# Fitting a helical minibinder to an archaeal TIGR00725 family protein

How does a small helical protein grip a surface that mixes oily side chains, exposed backbone and charges of both signs? Covering the oily parts sheds water favorably, but any polar group buried along the way needs a new partner. This is the problem posed by our target, a TIGR00725 family protein from Archaea, or possibly one domain of it.

Target sequence: MHAINIGIIGGSHTDDYYCSIAYKVGELLAKKNIVVICGGKEGIMECVSKGVSDNNGIVIGILPGNDKTEGNRYLTIAMPTGIGYMRNFLIVRASDALIAIEGFSGTTSEAAFAISEGKTVVSIGDLDIKRKETDGKLIRASDPEEAVEIAISEATKHAHNKIDKSL

Starting binder, 67 residues: VAERRRRMRRRLRRALPADSPELQAVERVYDLAFDFPEDFDDDEAARERRFDLVDDSLRWWLDRRRR

The predicted pose of the binder on its target:
């Protein structure tokens, strides 16, 4: 059975409300032994990372710069790449589905790239992306439990298709 | 490059259970970082630095796991 990865995208600044949502998402994914991929920095990324870490999960932070200490303190693996903003493509490519939590233009660009590559993005927030019928899905969820459930279901379908077309 | 990737994959597989979600995820991210299109690197030296960064971070993480 192939493991699935769930990507978390969200801004580097957030409030207590969305931080608690992100924390819960991280907790739920960790308890299901799902590896979390994120940008490894502050805000939503840090809140999710703490939820994963507190629950003995694995979160990989793909960092834009050259120094692993730029990553938040809750990362399991801090992986600097030195490719700057382009590291967002690695986050998407490493994920079988994504959960977007809150988020603005940076989050929107990551979500749009994921959708254009046929992946599902589950949104807790008000993201809206114009998409073609053949693109991936943008699915709204009202709470962390719903978002995680949908993301796992969609990631499992995506991973199954990748196995059939193997690398 | 091929030898570097082979050595790291061997280290990962020695440290992590076979077919574990952890091993699969780490190997996937590792491969993606290496297969990142070279068109976006300034030059070969920048690409080699990216390889070093990725290798160093994984080696550091693997060392910490043994604590």
């Amino acid at each position: 059975m192939h493991a699935i990865n769930i990507g978390i995208i969200g801004g580097s600044h957030t409030d207590d409300y969305y931080c608690s949502i992100a924390y819960k998402v991280g907790e739920l994914l960790a308890k299901k032994n799902i590896v979390v991929i994120c940008g490894g920095k502050e805000g939503i990324m840090e809140c999710v990372s703490k939820g994963v870490s507190d629950n003995n999960g694995i979160v990989i932070g793909i960092l834009p710069g050259n120094d692993k200490t730029e990553g938040n303190r809750y990362l399991t693996i801090a992986m600097p790449t030195g490719i700057g903003y382009m590291r967002n493509f690695l986050i998407v490519r490493a994920s079988d589905a994504l959960i977007a939590i809150e988020g603005f233009s940076g989050t929107t660009s990551e979500a749009a790239f994921a959708i254009s590559e046929g992946k599902t993005v589950v949104s807790i927030g008000d993201l809206d992306i114009k998409r073609k019928e053949t693109d991936g899905k943008l699915i709204r969820a009202s709470d962390p439990e719903e978002a995680v459930e949908i993301a796992i279901s969609e990631a499992t379908k995506h991973a199954h298709n990748k196995i059939d077309k193997s690398l | 490059v091929a030898e570097r990737r082979r050595r790291m994959r061997r280290r990962l597989r020695r440290a992590l259970p076979a077919d574990s979600p952890e091993l699969q995820a780490v190997e996937r991210v590792y491969d993606l970082a290496f297969d990142f299109p070279e068109d976006f690197d300034d030059d070969e030296a920048a690409r080699e630095r990216r390889f070093d960064l990725v290798d160093d971070s994984l080696r550091w993480w693997l060392d910490r796991r043994r604590r």

The structures and binding outcomes here are predictions, with no experimental measurements behind them. Each trial edits the parent, meaning the best design so far, and edits carry forward only when the variant replaces it.

## Trial 1: leucine in place of Val29, glutamine in place of Leu32

Would one anticipate this variant binding less well than the parent?

Prediction: Yes, weaker binding is anticipated.

On the binder's second helix, Val29 nestles against the target's Ile60, Ile62 and Met79, while Leu32 rests on its Arg93 and Ala94. The variant cannot be placed reliably, so its contacts are unknown. Leucine may crowd the first spot, or glutamine may be too polar for the second.

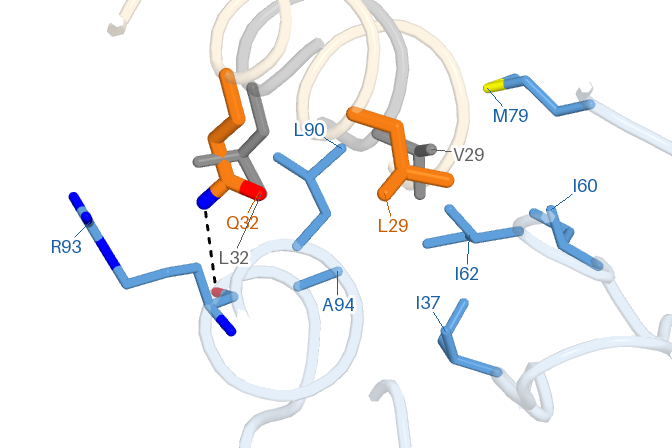
Leucine in place of Val29 and glutamine in place of Leu32 near the target's Ile60, Ile62, Met79 and Ala94, with old side chains gray, new ones orange and target residues blue. Only one of the repeated predictions is pictured each time, with dashes for its possible hydrogen bonds; the text follows the consensus of the predictions, so the two can differ.

## Trial 2: methionine in place of Pro21, lysine in place of Arg28

Would you keep this variant or drop it?

Prediction: Drop it; modelled binding suffers.

Both edits lie on the second helix. Methionine touches the target's Ala3, as proline does. Arg28 forms a salt bridge with the target's Asp96, hydrogen-bonds to its Arg93 backbone and leans on Ala94, despite the like charge of Lys119 nearby. Lysine, lacking arginine's broad hydrogen-bonding tip, keeps only the bridge.

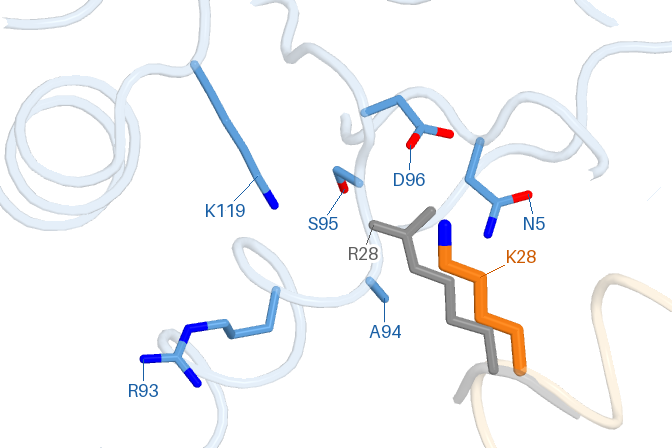
Lysine in place of Arg28, near the target's Arg93, Ala94 and Asp96.

## Trial 3: serine in place of Arg28, tyrosine in place of Trp61

Would these edits leave the binder binding any differently?

Prediction: No, essentially no differently, so the parent stays.

Tyrosine, on the third helix, preserves tryptophan's packing against the target's Thr76 and Ile77. Serine gives up all of arginine's contacts. Escaping the target's Lys119, or new packing of the binder's Phe40 on target Ile83, may compensate. Arginine is apparently not indispensable.

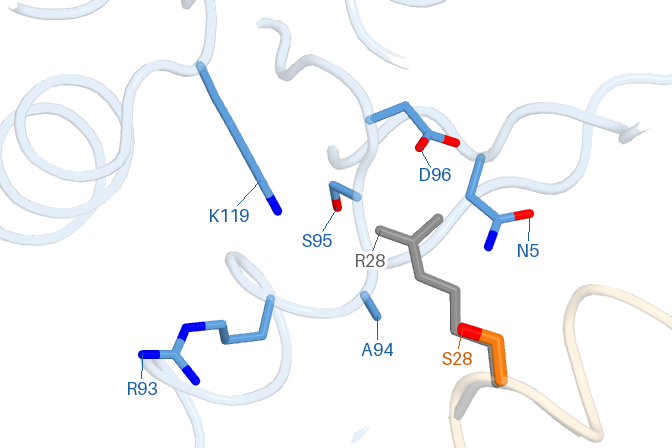
Serine in place of Arg28, near the target's Asp96 and Lys119.

## Trial 4: tyrosine in place of Pro37, glutamate in place of Trp60

In your view, is this a gain or a loss for binding?

Prediction: Seemingly a gain, and the variant becomes the parent.

Pro37, on the second helix, makes no lasting contact, whereas tyrosine covers the target's Ile83 and hydrogen-bonds to its Thr81 backbone. On the third helix, glutamate turns simple packing against the target's Lys68 into a salt bridge. The binder's Arg50 also bonds to the target's Gly82 backbone. Either edit could be responsible.

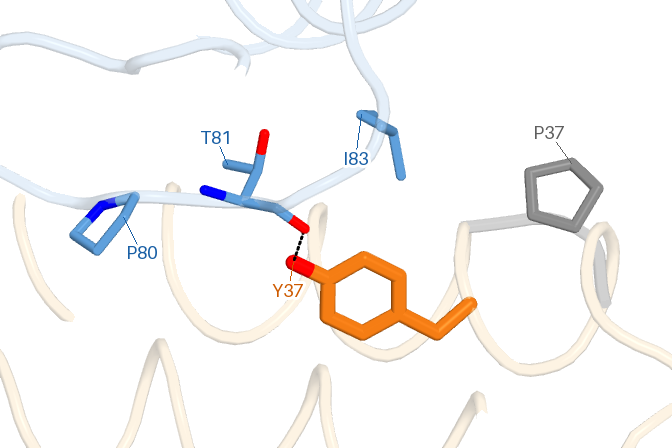
Tyrosine in place of Pro37 near the target's Thr81 and Ile83, with the old binder laid onto the new pose.

## Trial 5: tyrosine in place of Phe36, lysine in place of Arg50

Weaker or stronger: the binder with these edits?

Prediction: Much stronger in the model, giving a new parent.

On the second helix, tyrosine retains phenylalanine's contact with the target's Ile83 and Leu90 but leaves Met86. On the third, lysine stays on target Ile83 without arginine's bond to Gly82. The binder's Trp61 gains a hydrogen bond to the target's Thr76 backbone. These contacts hardly explain so large a gain.

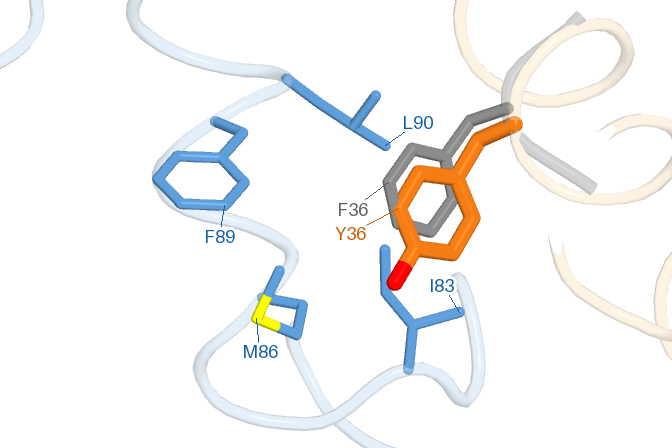
Tyrosine in place of Phe36, near the target's Ile83, Met86 and Leu90.

## Trial 6: histidine in place of Gln24, histidine in place of Trp61

Should we expect poorer binding than the parent's?

Prediction: Yes, far poorer binding is expected.

Gln24, on the second helix, hydrogen-bonds to the target's backbone at Met1 and Ala3; histidine holds no steady contact here. The binder's His61 still touches target Ile77 but lacks the Thr76 bond. Loosening both helices at once may be the cost.

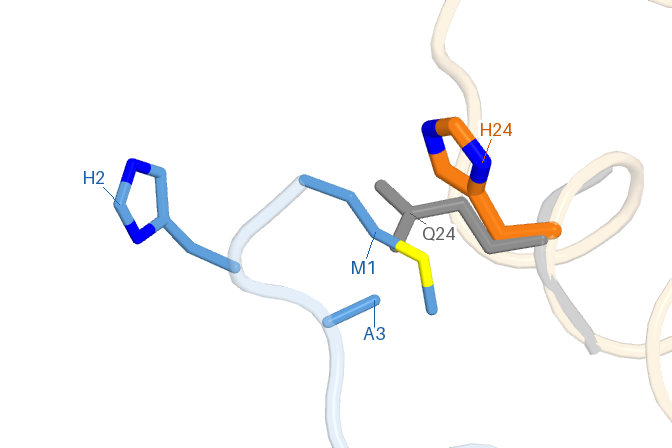
Histidine in place of Gln24, near the target's Met1 and Ala3.

## Trial 7: lysine in place of Arg47, histidine in place of Trp61

Is this a variant to keep or to drop?

Prediction: Drop it; computed binding weakens.

Neither residue at position 47, on the third helix, engages the target. Histidine this time keeps the bond to the target's Thr76 and packs against Thr76 and Ile77. The binder's Leu53 slips off target Thr81, but the cause of the loss is unclear.

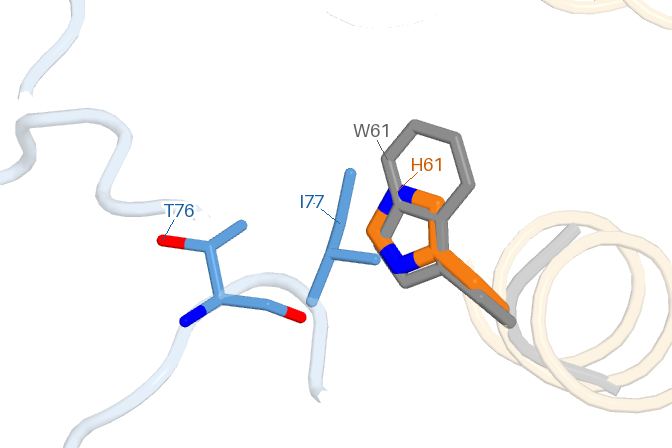
Histidine in place of Trp61, near the target's Thr76 and Ile77.

## Trial 8: phenylalanine in place of Asp42, histidine in place of Trp61

Does this pair make any difference to binding?

Prediction: Essentially none is expected, and the parent stays.

Position 42, in a binder loop, stays clear of the target with either side chain. Histidine rests against the target's Thr76 and Ile77 without the backbone bond. That bond therefore does not track the outcomes, and a smaller ring seems tolerable in some company.

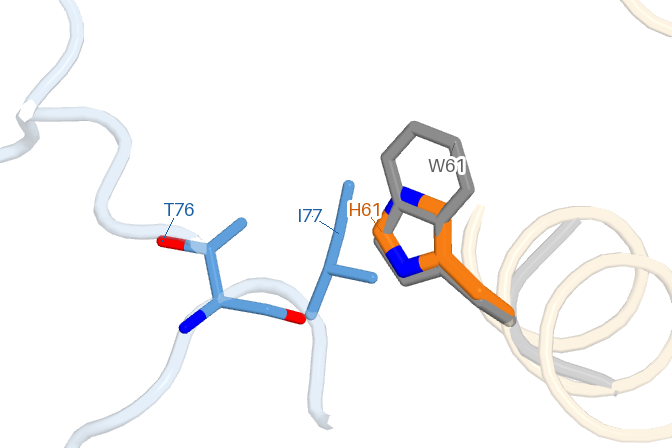
Histidine in place of Trp61, beside the target's Thr76 and Ile77.

## Trial 9: tryptophan in place of Glu60, leucine in place of Arg64

Would you call this a gain or a loss?

Prediction: Seemingly a loss for binding.

Restoring tryptophan trades the salt bridge with the target's Lys68 for packing. Further along the third helix, leucine removes a positive charge near that lysine but touches nothing. The lost bridge may outweigh the eased repulsion, though the binder's Trp61 also loses its backbone bond.

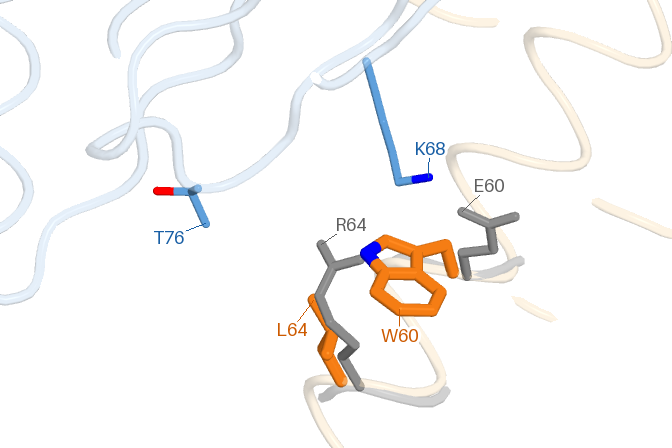
Tryptophan in place of Glu60 and leucine in place of Arg64, near the target's Lys68 and Thr76.

## Trial 10: asparagine in place of Glu22, glutamine in place of Arg28

Does this variant bind more weakly or more strongly?

Prediction: Much more weakly, as modelled.

Asparagine, on the second helix, touches the target's Ile58 as glutamate does. Glutamine exchanges arginine's network for a hydrogen bond to the target's Asn5. Since serine there is tolerated in trial 3, the missing salt bridge is an incomplete explanation; lost third-helix packing on the target's Pro80 and Thr81 may contribute.

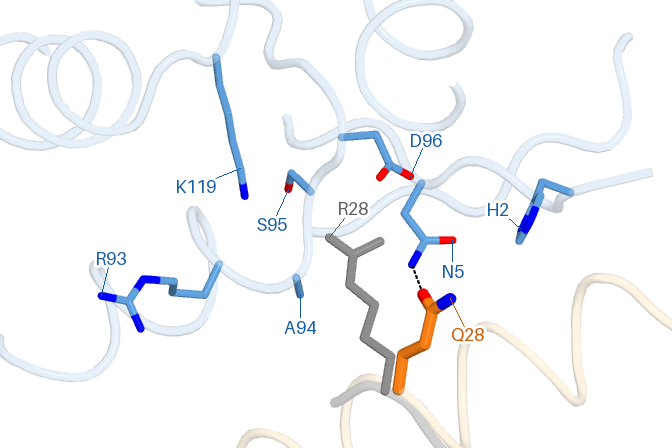
Glutamine in place of Arg28, near the target's Asn5, Arg93 and Asp96.

## Trial 11: tryptophan in place of Lys50, phenylalanine in place of Leu53

Would one anticipate weaker binding from this pair?

Prediction: Yes, much weaker binding is anticipated.

Lys50 lies against the target's Ile83, and Leu53, a turn along the third helix, fits against its Asn66, Pro80 and Thr81. No trustworthy arrangement emerges for the variant. Neighboring bulky rings plausibly keep the helix from seating.

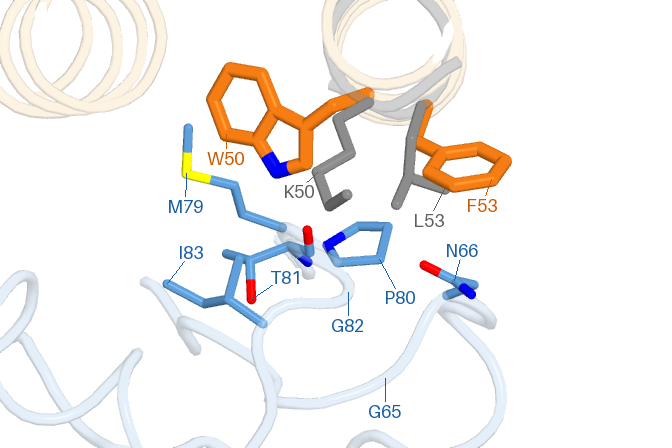
Tryptophan in place of Lys50 and phenylalanine in place of Leu53, near the target's Asn66, Pro80, Thr81 and Ile83.

## Trial 12: tryptophan in place of Leu53, aspartate in place of Arg64

Keep this variant, or drop it?

Prediction: Drop it; binding is expected to suffer.

Tryptophan keeps the target's Asn66 and reaches Gly82, but abandons Pro80 and Thr81. Aspartate finds no partner, even in the target's Lys68. The binder's Ser57 gains contacts while its Val54 leaves target Met79, suggesting that the large ring displaces the helix.

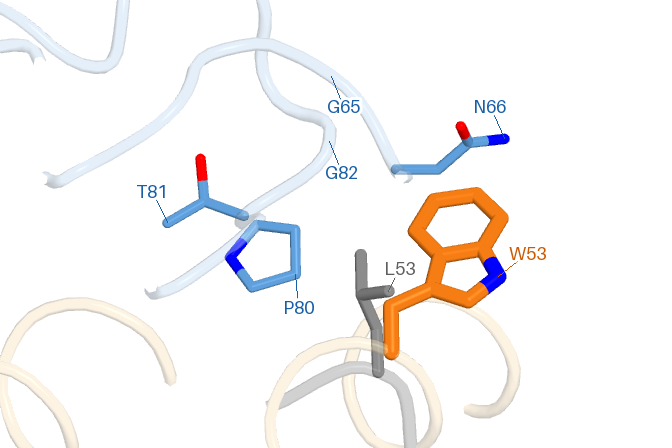
Tryptophan in place of Leu53, near the target's Asn66, Pro80 and Gly82.

## Trial 13: serine in place of Pro21, phenylalanine in place of Leu58

Would binding change with these edits?

Prediction: Yes, it is computed to be far weaker.

Serine keeps contact with the target's Ala3 and adds a bond to its Asn33 backbone. Phenylalanine, on the third helix, extends leucine's packing from target Met79 to Ile77. Yet the binder's Val29 leaves target Ile62, and its Arg28 leaves Ala94. The added contacts may come at the expense of overall fit.

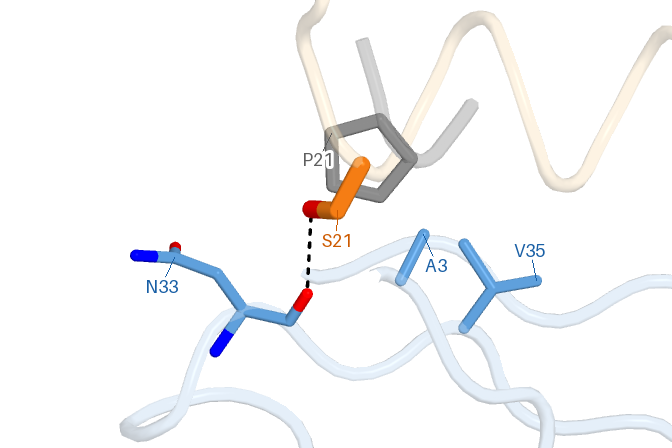
Serine in place of Pro21, near the target's Ala3 and Asn33.

## Trial 14: valine in place of Ser57, phenylalanine in place of Trp61

Gain or loss for binding, would you say?

Prediction: Seemingly a large loss.

Valine, like serine, meets the target's Pro80. Phenylalanine stays on target Ile77 but cannot hydrogen-bond to Thr76, a bond that trial 8 does without. The contacts leave the size of the loss unexplained, though branched valine may sit poorly in the third helix.

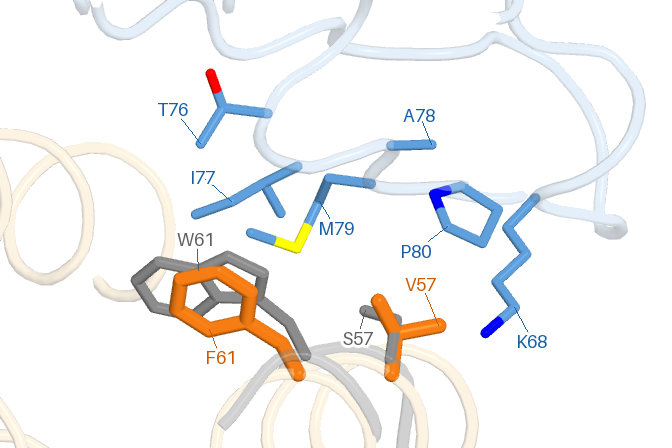
Valine in place of Ser57 and phenylalanine in place of Trp61, near the target's Thr76, Ile77 and Pro80.

## Trial 15: threonine in place of Glu60, leucine in place of Arg64

Stronger or weaker than the parent?

Prediction: Far weaker binding is computed.

Threonine touches the target's Lys68 without a salt bridge, and leucine again finds no partner. This variant differs from that of trial 9 only at position 60, so threonine appears poorer than tryptophan, perhaps because it covers less surface and favors helices less.

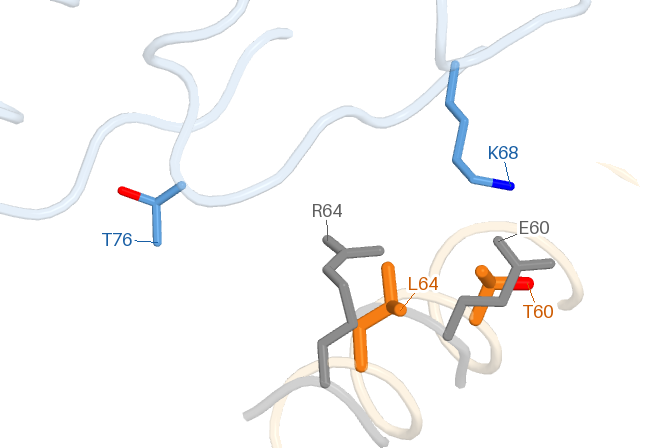
Threonine in place of Glu60 and leucine in place of Arg64, near the target's Lys68 and Thr76.

## Trial 16: valine in place of Ala33, phenylalanine in place of Tyr37

Should this variant be expected to bind less well?

Prediction: Yes, much less well.

Ala33, on the second helix, only grazes the target's Leu90; valine meets Thr81 instead. Phenylalanine also settles on target Thr81, losing tyrosine's backbone bond and its contact with Ile83. The binder's Lys50 leaves that isoleucine too. The missing hydroxyl, the added bulk or both may unsettle this patch.

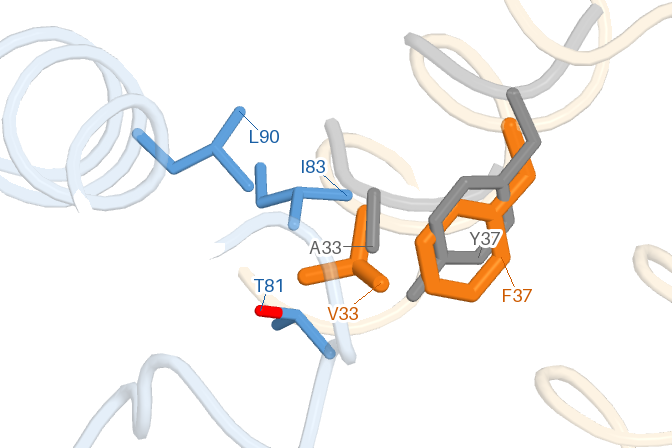
Valine in place of Ala33 and phenylalanine in place of Tyr37, near the target's Thr81, Ile83 and Leu90.

## Trial 17: aspartate in place of Glu22, isoleucine in place of Val29

Would you hold on to this variant or let it go?

Prediction: Let it go; modelled binding suffers greatly.

Aspartate still touches the target's Ile58. Isoleucine adds the target's Ile60 and Ala94 to valine's partners, but the binder's Val54 loses target Met79. As in trial 1, extra bulk at position 29 may be unwelcome. Shortening Glu22, also part of trial 10, is another suspect.

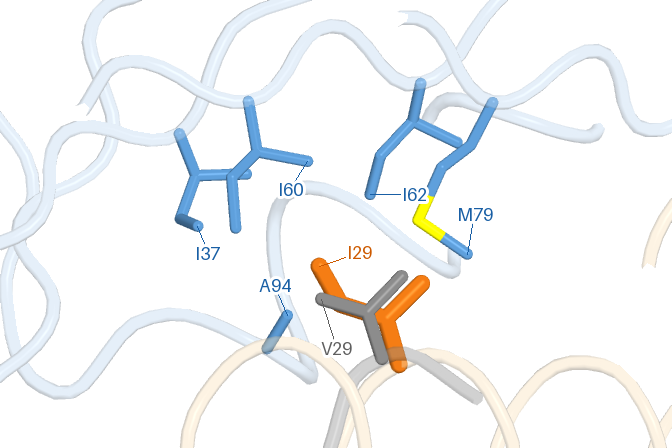
Isoleucine in place of Val29, near the target's Ile60, Ile62, Met79 and Ala94.

## Trial 18: histidine in place of Gln24, serine in place of Phe40

Would these edits leave binding any different?

Prediction: Yes, stronger binding is expected, and this becomes the parent.

Histidine gives up glutamine's backbone bonds but here stays against the target's Ala3. Serine replaces an oily loop residue that no longer touches the target. The binder's Leu58 gains target Ile77, and its Arg64 bonds to the Thr76 backbone as Trp61 switches to packing there. Given trial 6, histidine's effect seems to depend on its companion edit.

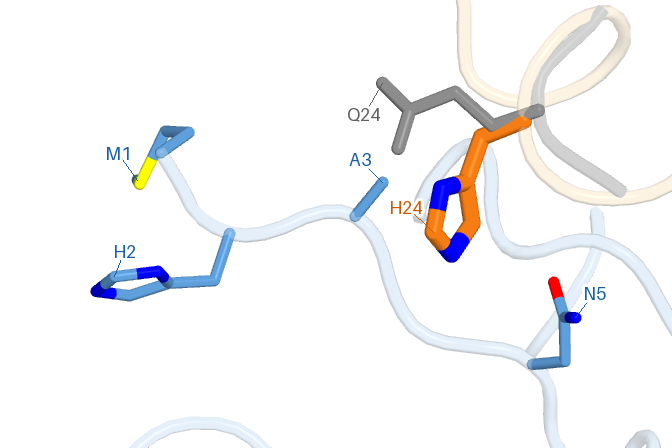
Histidine in place of Gln24, near the target's Met1 and Ala3.

## Trial 19: lysine in place of Arg28, arginine in place of Tyr36

Do you see a gain or a loss for binding?

Prediction: Seemingly a loss.

Lysine retains the target's Asp96 and Ala94 but again misses the Arg93 backbone. Tyr36 packs against the target's Ile83 and Phe89 in this parent, whereas arginine only brushes Ile83 and Leu90. A charged, flexible chain probably covers this oily patch less well than a ring.

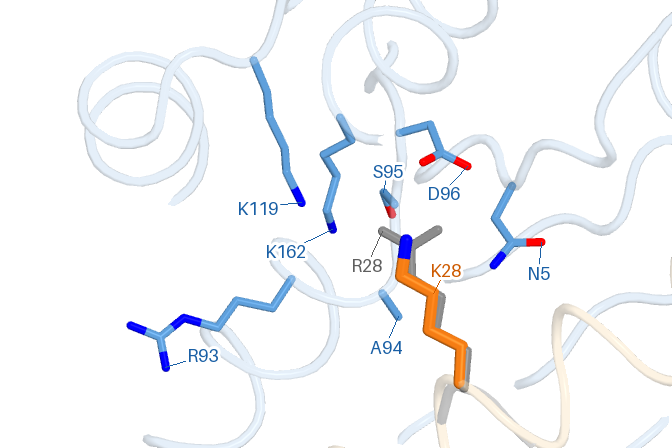
Lysine in place of Arg28, near the target's Arg93, Ala94 and Asp96.

## What this target wants from a binder

The best design comes from trial 18 and carries His24, Tyr36, Tyr37, Ser40, Lys50 and Glu60. It is predicted to bind far better than the start, with a confidently modelled interface.

Final sequence: VAERRRRMRRRLRRALPADSPELHAVERVYDLAFDYYEDSDDDEAARERKFDLVDDSLREWLDRRRR

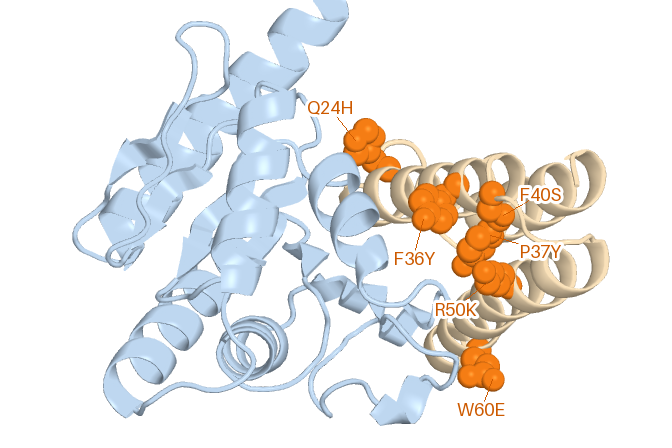
The whole final complex, with the target pale blue, the binder pale orange and side chains that differ from the start as orange spheres.

Because the edits come in pairs, lessons about single positions remain inferences. The predictions favor modest aliphatic side chains at the center: the binder's Val29, Val54 and Leu58 around the target's Met79, Leu32 on its Ala94, and Leu53 against its Pro80 and Thr81. Around the target's Ile83, they favor Lys50 and tyrosines at 36 and 37, the latter bonding to exposed backbone.

At the edges, they favor the binder's Glu60 opposite target Lys68, and a ring such as Trp61 over target Thr76 and Ile77. Arg28 suits the target's Asp96 and Arg93 backbone, although one serine variant holds level.

The predictions discourage enlarging binder positions 29, 53 and 58, putting a charge at 36, or removing the one at 60. Above all, they favor a close fit of both helices over extra contacts from any single side chain.